# Fitting a nanobody to a peptidylprolyl isomerase

How does a protein loop grip a surface that is both greasy and polar? Our site, on a peptidylprolyl isomerase from Heterostelium pallidum, mixes aromatic and aliphatic side chains with charges and exposed backbone. A binder has to cover the nonpolar parts without stranding polar groups away from water. All the structures and binding effects we discuss are computed, and none is measured.

Here is the target: MGVDKVVIKAGNGIKPPKGVTVTVHYIGKLKDGTIFDNSIKKGVPYTFKLGFGKVIKGWDQGVAEMSVGEKAELTITPDLGYGARGIPGVIPGNSVLIFEVELITFK

And here is the starting nanobody: QVQLQESGGGLVQAGGSLRLSCATSTHLSSLYGVAWFRQAPGKEREFVAVLLLFVDNTDYANSVKNRFTISRDNAKNTVYLQMNSLKPEDTAVYYCAATRGFFQYLDEKGYDNWGQGTQVTVSS

Numbering runs sequentially along each chain, with no antibody scheme. Initially, the binder's CDR3 reaches the target's aromatic residues, while CDR2 lies against the loop around target Pro88. Each step modifies the best design so far and is compared with it.

## Step 1: L52Y/L53V

We begin in CDR2, where Leu52 grazes target Ile87 and Leu53 has no stable partner. The pair ranks worse, so we keep the starting design. No reliable pose emerges to show us why.

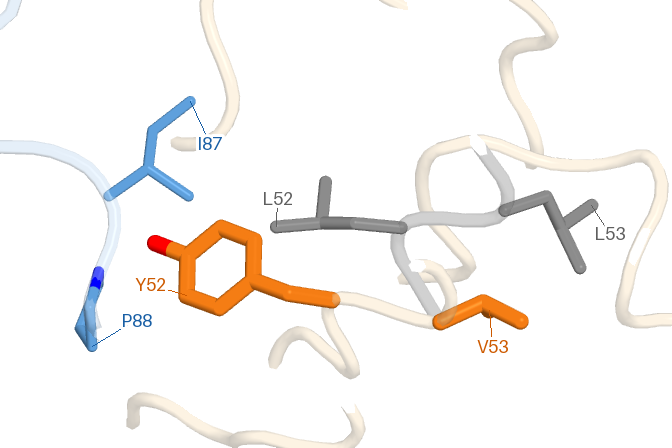
L52Y/L53V near target Ile87 and Pro88, with old side chains gray, new ones orange and target residues blue. Throughout, dashed lines are the polar contacts of just the one model drawn; the text goes by what most predictions agree on, which may be fewer bonds.

## Step 2: F102V/Q104S/Y105L

In CDR3, Phe102 rests against target Tyr26, Phe36 and Phe99. Gln104 makes only glancing contacts, and Tyr105 touches target Tyr82 and hydrogen-bonds to the Gly86 backbone.

Predicted affinity rises, and all three substitutions carry forward. The nanobody shifts: Val102 meets target Phe36 and Asp37, Leu105 meets Ile87, and Ser104 has no steady contact. Smaller side chains may allow a better seating, though we cannot credit any one.

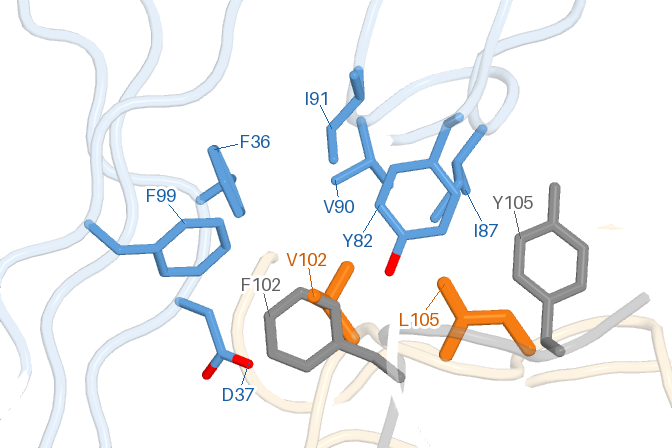
F102V and Y105L among target Phe36, Asp37, Tyr82 and Ile87.

## Step 3: F103L

Binder Phe103 now sits in a pocket formed by target Tyr46, Val55, Ile56 and Trp59. Leucine is computed to be strongly unfavorable and is dropped. The pose becomes uncertain, perhaps because this version of the loop relies on the larger ring.

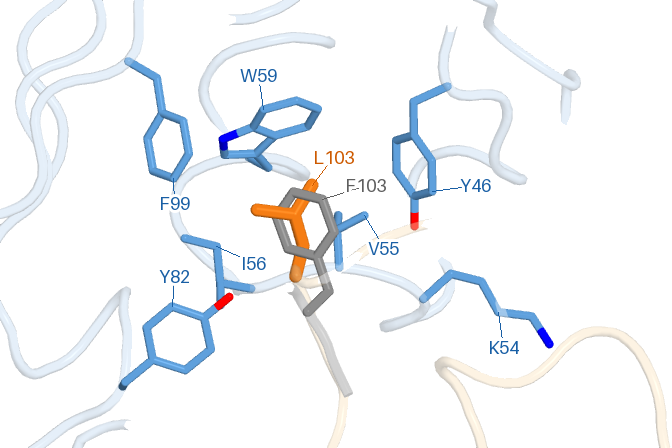
F103L beside target Tyr46, Val55, Ile56 and Trp59.

## Step 4: S29Y/L31Y/L52R

Ser29 and Leu31 in CDR1 brush target Lys42, and Leu52 brushes target Val90. This combination ranks far worse and is discarded. Without a dependable pose, we cannot single out a cause.

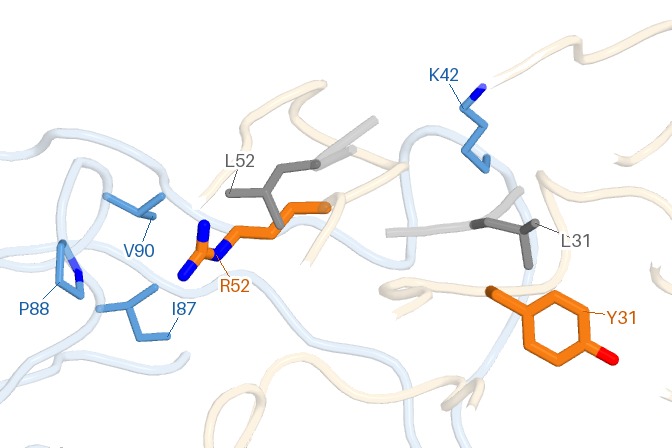
L31Y and L52R with target Lys42, Ile87, Pro88 and Val90.

## Step 5: L52Y

Now tyrosine alone replaces Leu52, at the edge of target Val90. Predicted affinity falls sharply, so leucine stays. Again the placement is unreliable, leaving no contacts to explain the loss.

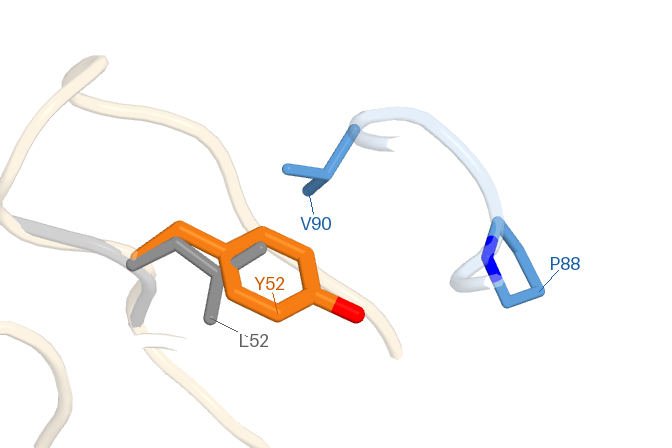
L52Y, laid onto the earlier design's pose, near target Pro88 and Val90.

## Step 6: T99V/G101S

Back in CDR3, Thr99 has no lasting contact, and Gly101 skims target Tyr26, Asp37 and Tyr46. The pair is predicted to boost binding greatly, and we keep both.

Ser101 packs against target Tyr46 and hydrogen-bonds to it, while Val99 makes no steady contact. Serine offers the visible explanation, but valine could help by shaping the loop.

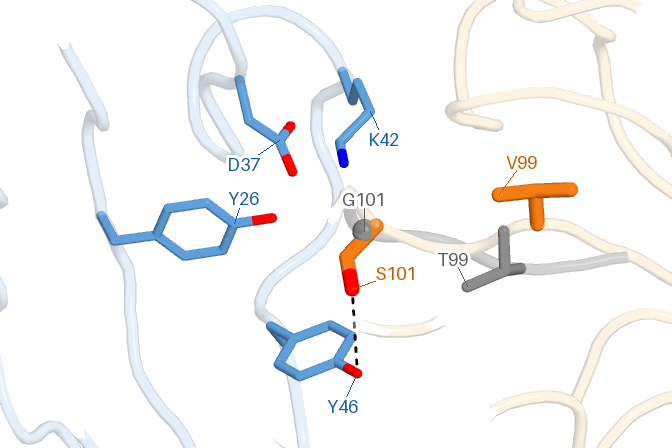
T99V/G101S with target Tyr26, Asp37, Lys42 and Tyr46.

## Step 7: S101T

What does an extra methyl group do to that serine on target Tyr46? It is expected to reduce affinity, so serine remains. Threonine keeps the packing but loses the hydrogen bond, suggesting that branching turns the hydroxyl away.

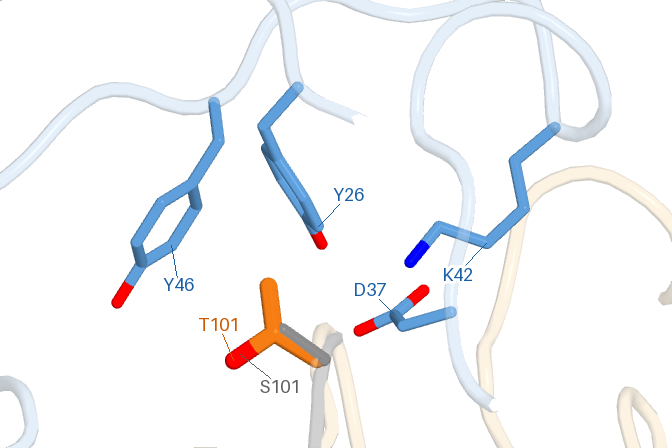
S101T beside target Tyr26 and Tyr46.

## Step 8: L52Y/F103L

Leu52 still grazes target Val90, and Phe103 occupies the pocket, now touching target Phe99 too. Together the substitutions rank better, giving a new best design so far.

Tyr52 lies against target Ile87 and Val90. Leu103 keeps the pocket contacts, adds target Tyr26 and forms a backbone-to-backbone hydrogen bond with Ile56. The hydrogen bond from binder Ser101 moves to target Tyr26.

Notice that each substitution was unfavorable alone. They may need each other, or the loop as altered in step 6; these comparisons cannot say which.

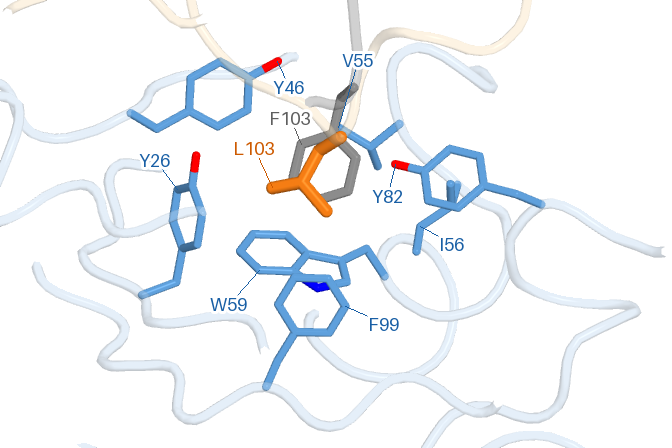
F103L among target Tyr26, Tyr46, Val55, Ile56, Trp59 and Phe99.

## Step 9: L103V

We shorten Leu103, which lines the pocket from target Tyr26 to Trp59. Predicted affinity is essentially unchanged, and leucine stays. Valine gives up packing against target Tyr26 and Ile56 but preserves the backbone bond and remaining nonpolar contacts, which apparently suffice.

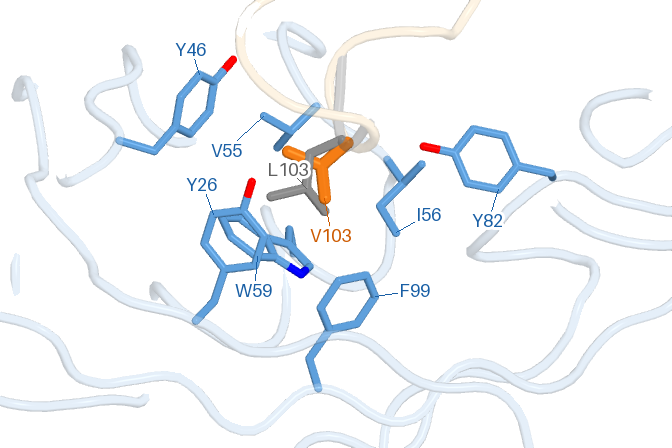
L103V with target Tyr26, Val55, Ile56 and Trp59.

## Step 10: Y32F/L103D

Tyr32 in CDR1 packs against target Phe36 and Asp37, hydrogen-bonding to the Phe36 backbone, while Leu103 fills the pocket. Changing both is predicted to diminish binding severely, and neither is kept.

Phe32 loses the hydrogen bond. Asp103 bonds to target Trp59 but sheds most of the packing and the Ile56 backbone bond. Burying a carboxylate is probably costly, though either change could contribute.

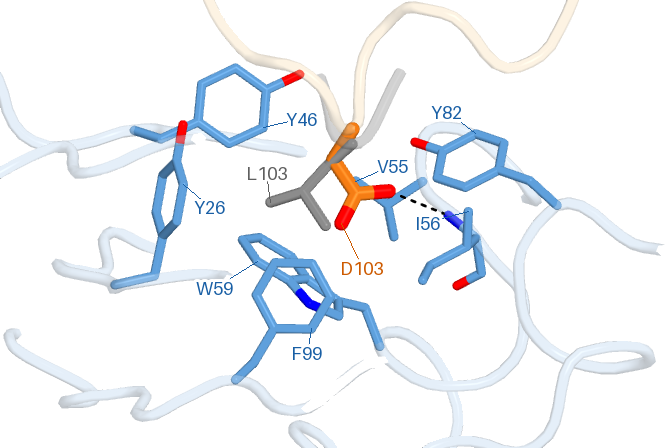
L103D among target Tyr46, Val55, Ile56 and Trp59.

## Step 11: S29F/Y32N/Y52R

Ser29 skims target Lys42, Tyr32 holds Phe36 and Asp37, and Tyr52 covers Ile87 and Val90. The trio ranks much worse and is set aside.

Phe29 gains nothing, Asn32 bonds to target Asp37, and Arg52 bonds to the Pro88 backbone. Those polar links seemingly cannot replace the packing of two rings.

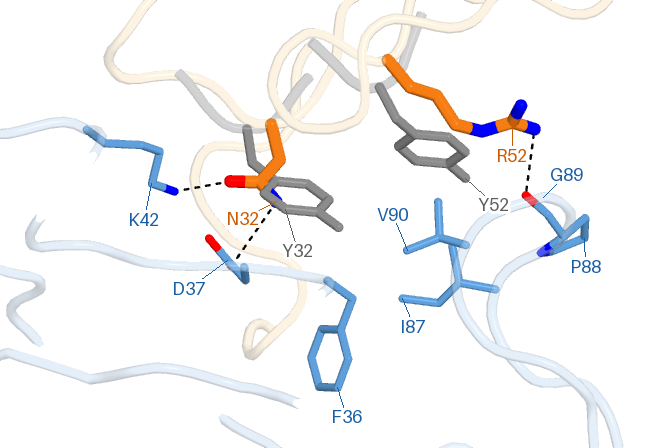
Y32N and Y52R with target Phe36, Asp37, Ile87, Pro88 and Val90.

## Step 12: S29E/L31E/S101Y

Ser29 and Leu31 sit on the fringe of target Lys42, and Ser101 bonds to target Tyr26 while touching Tyr46. Predicted affinity falls steeply, so we leave all three as they were.

Neither glutamate forms a salt bridge. Tyr101 reaches the backbone of target Val44 and Pro45 but loses the Tyr26 hydrogen bond. As with threonine, extra bulk may displace a useful hydroxyl, although the glutamates could share the blame.

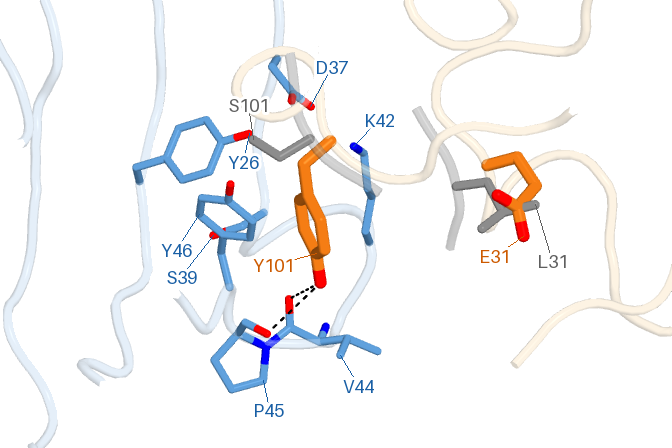
L31E and S101Y near target Tyr26, Lys42, Val44, Pro45 and Tyr46.

## Step 13: V102L/L106Y

Val102 touches target Phe36 and Asp37, with its backbone bonded to Asp37 and Tyr82. Leu106 rests on target Val55 and Ile56. Enlarging both is computed to be highly unfavorable, and we discard the pair. Crowding is plausible, but there is no trustworthy pose to check.

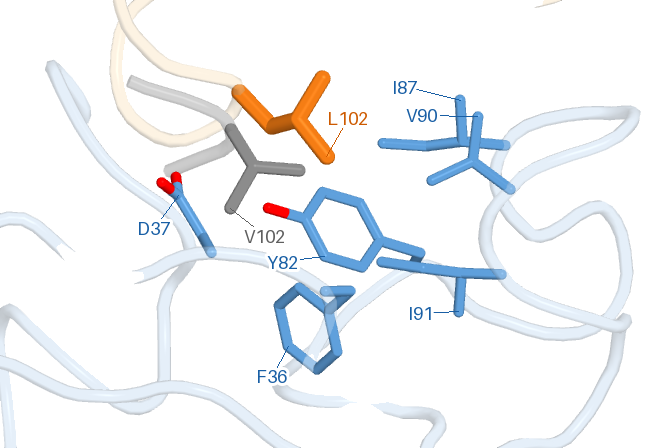
V102L beside target Phe36, Asp37 and Tyr82.

## Step 14: L106P

Next, proline replaces the leucine on target Val55 and Ile56. This is expected to enhance affinity, and it carries forward. Pro106 packs against target Tyr82 instead. Its ring restricts the backbone, which may hold CDR3 in a suitable shape.

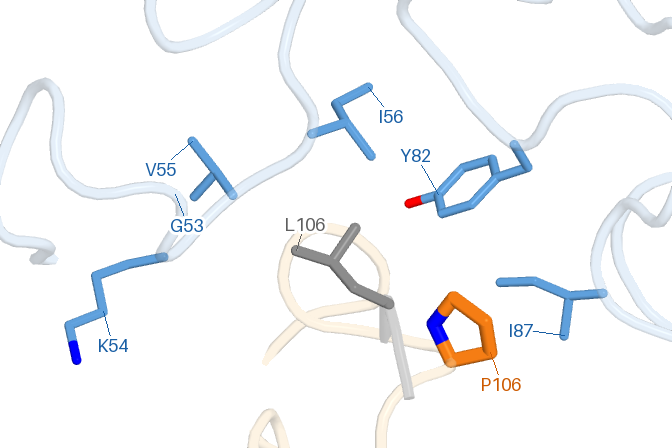
L106P with target Val55, Ile56 and Tyr82.

## Step 15: Y32V/N57Y

Tyr32 still grips target Phe36 and Asp37, while Asn57 in CDR2 touches target Gly89 and bonds to its backbone. The variant ranks far worse and is dropped. Its pose is unresolved, so the loss of those two hydrogen bonds is only a possible cause.

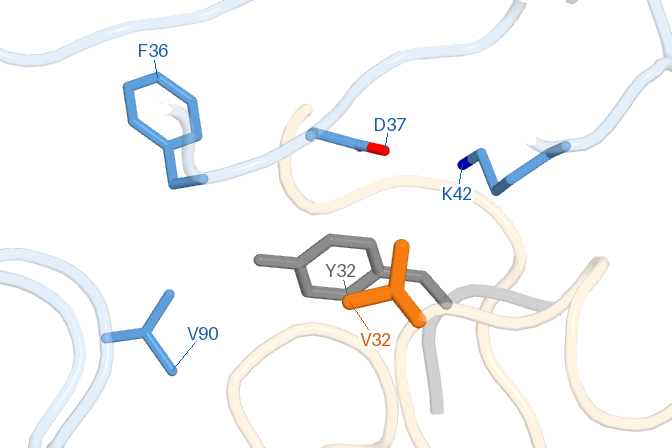
Y32V near target Phe36 and Asp37.

## Step 16: Y52W/R100V

Tyr52 covers target Ile87 and Val90. Arg100 in CDR3 packs against target Tyr46 and bonds through its backbone to Lys42. The pair is predicted to diminish binding, so neither stays.

Both positions retain their contacts, and Trp52 adds a bond to the target Pro88 backbone. The contacts do not explain this result.

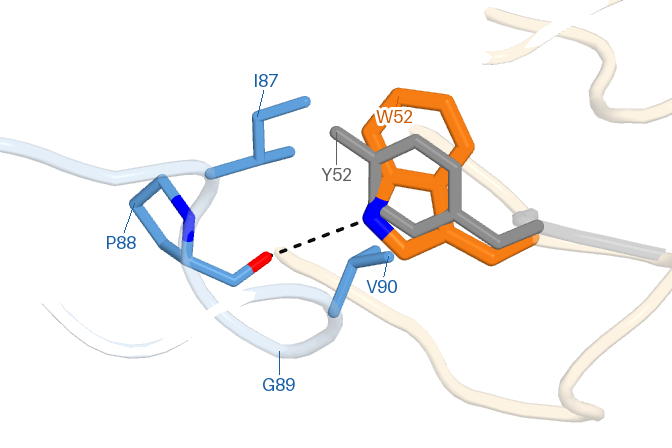
Y52W against target Ile87, Pro88 and Val90.

## Step 17: F54W/V55L

In CDR2, Phe54 spreads across target Ile35 through Asn38, plus Lys41 and Lys42, while binder Val55 touches target Phe36. Predicted affinity falls substantially, and both substitutions are rejected.

Trp54 loses target Ile35, and Leu55 trades Phe36 for Val90. The larger pair probably fits this surface less closely.

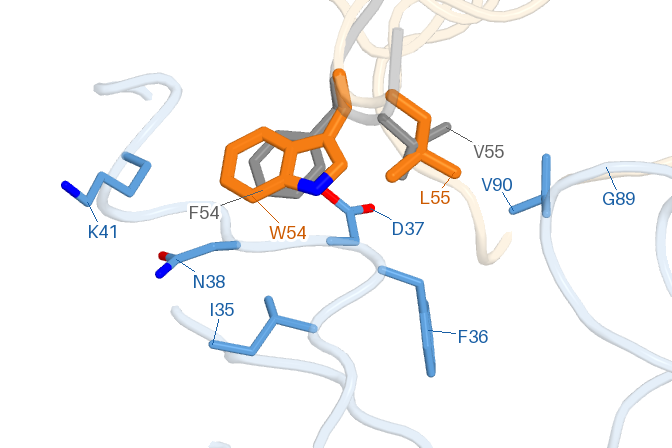
F54W/V55L with target Ile35, Phe36, Asp37 and Val90.

## What the target asks of a binder

The best design overall comes from step 14. It carries L52Y, T99V, G101S, F102V, F103L, Q104S, Y105L and L106P, ranks far better than the start, and has a confidently predicted interface.

Here is its sequence: QVQLQESGGGLVQAGGSLRLSCATSTHLSSLYGVAWFRQAPGKEREFVAVLYLFVDNTDYANSVKNRFTISRDNAKNTVYLQMNSLKPEDTAVYYCAAVRSVLSLPDEKGYDNWGQGTQVTVSS

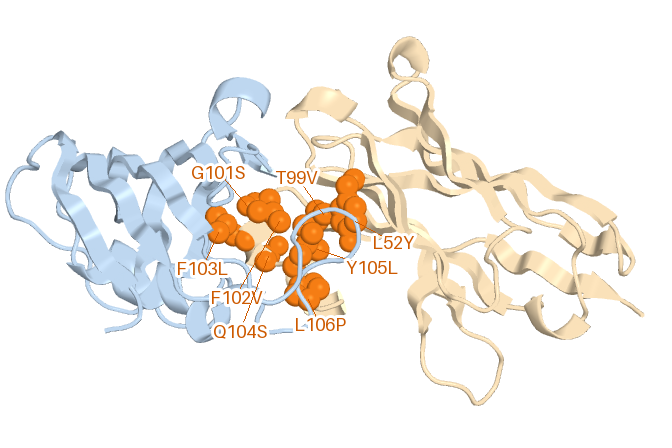
The final complex, with the target pale blue, the binder pale orange and side chains that differ from the start as orange spheres.

The predictions favor a CDR3 with compact side chains at its tip. In this final setting, binder position 103 wants leucine or valine in the pocket around target Trp59, with its backbone bonded to Ile56. Serine at 101 supplies a small hydroxyl near target Tyr26 and Tyr46, valine at 102 fits against Phe36 and Asp37, and proline at 106 meets Tyr82.

Around that loop, the predictions favor keeping binder Tyr32 and Phe54 over target Phe36 and Asp37, Tyr52 on Ile87 and Val90, and Asn57 at Gly89. They argue against charge in the pocket, extra bulk at 101 or 102, and trading aromatic packing for isolated hydrogen bonds, though much of that evidence comes from combined substitutions. Finally, judge each side chain in context: Tyr52 and Leu103 are favored only when introduced together on the revised loop.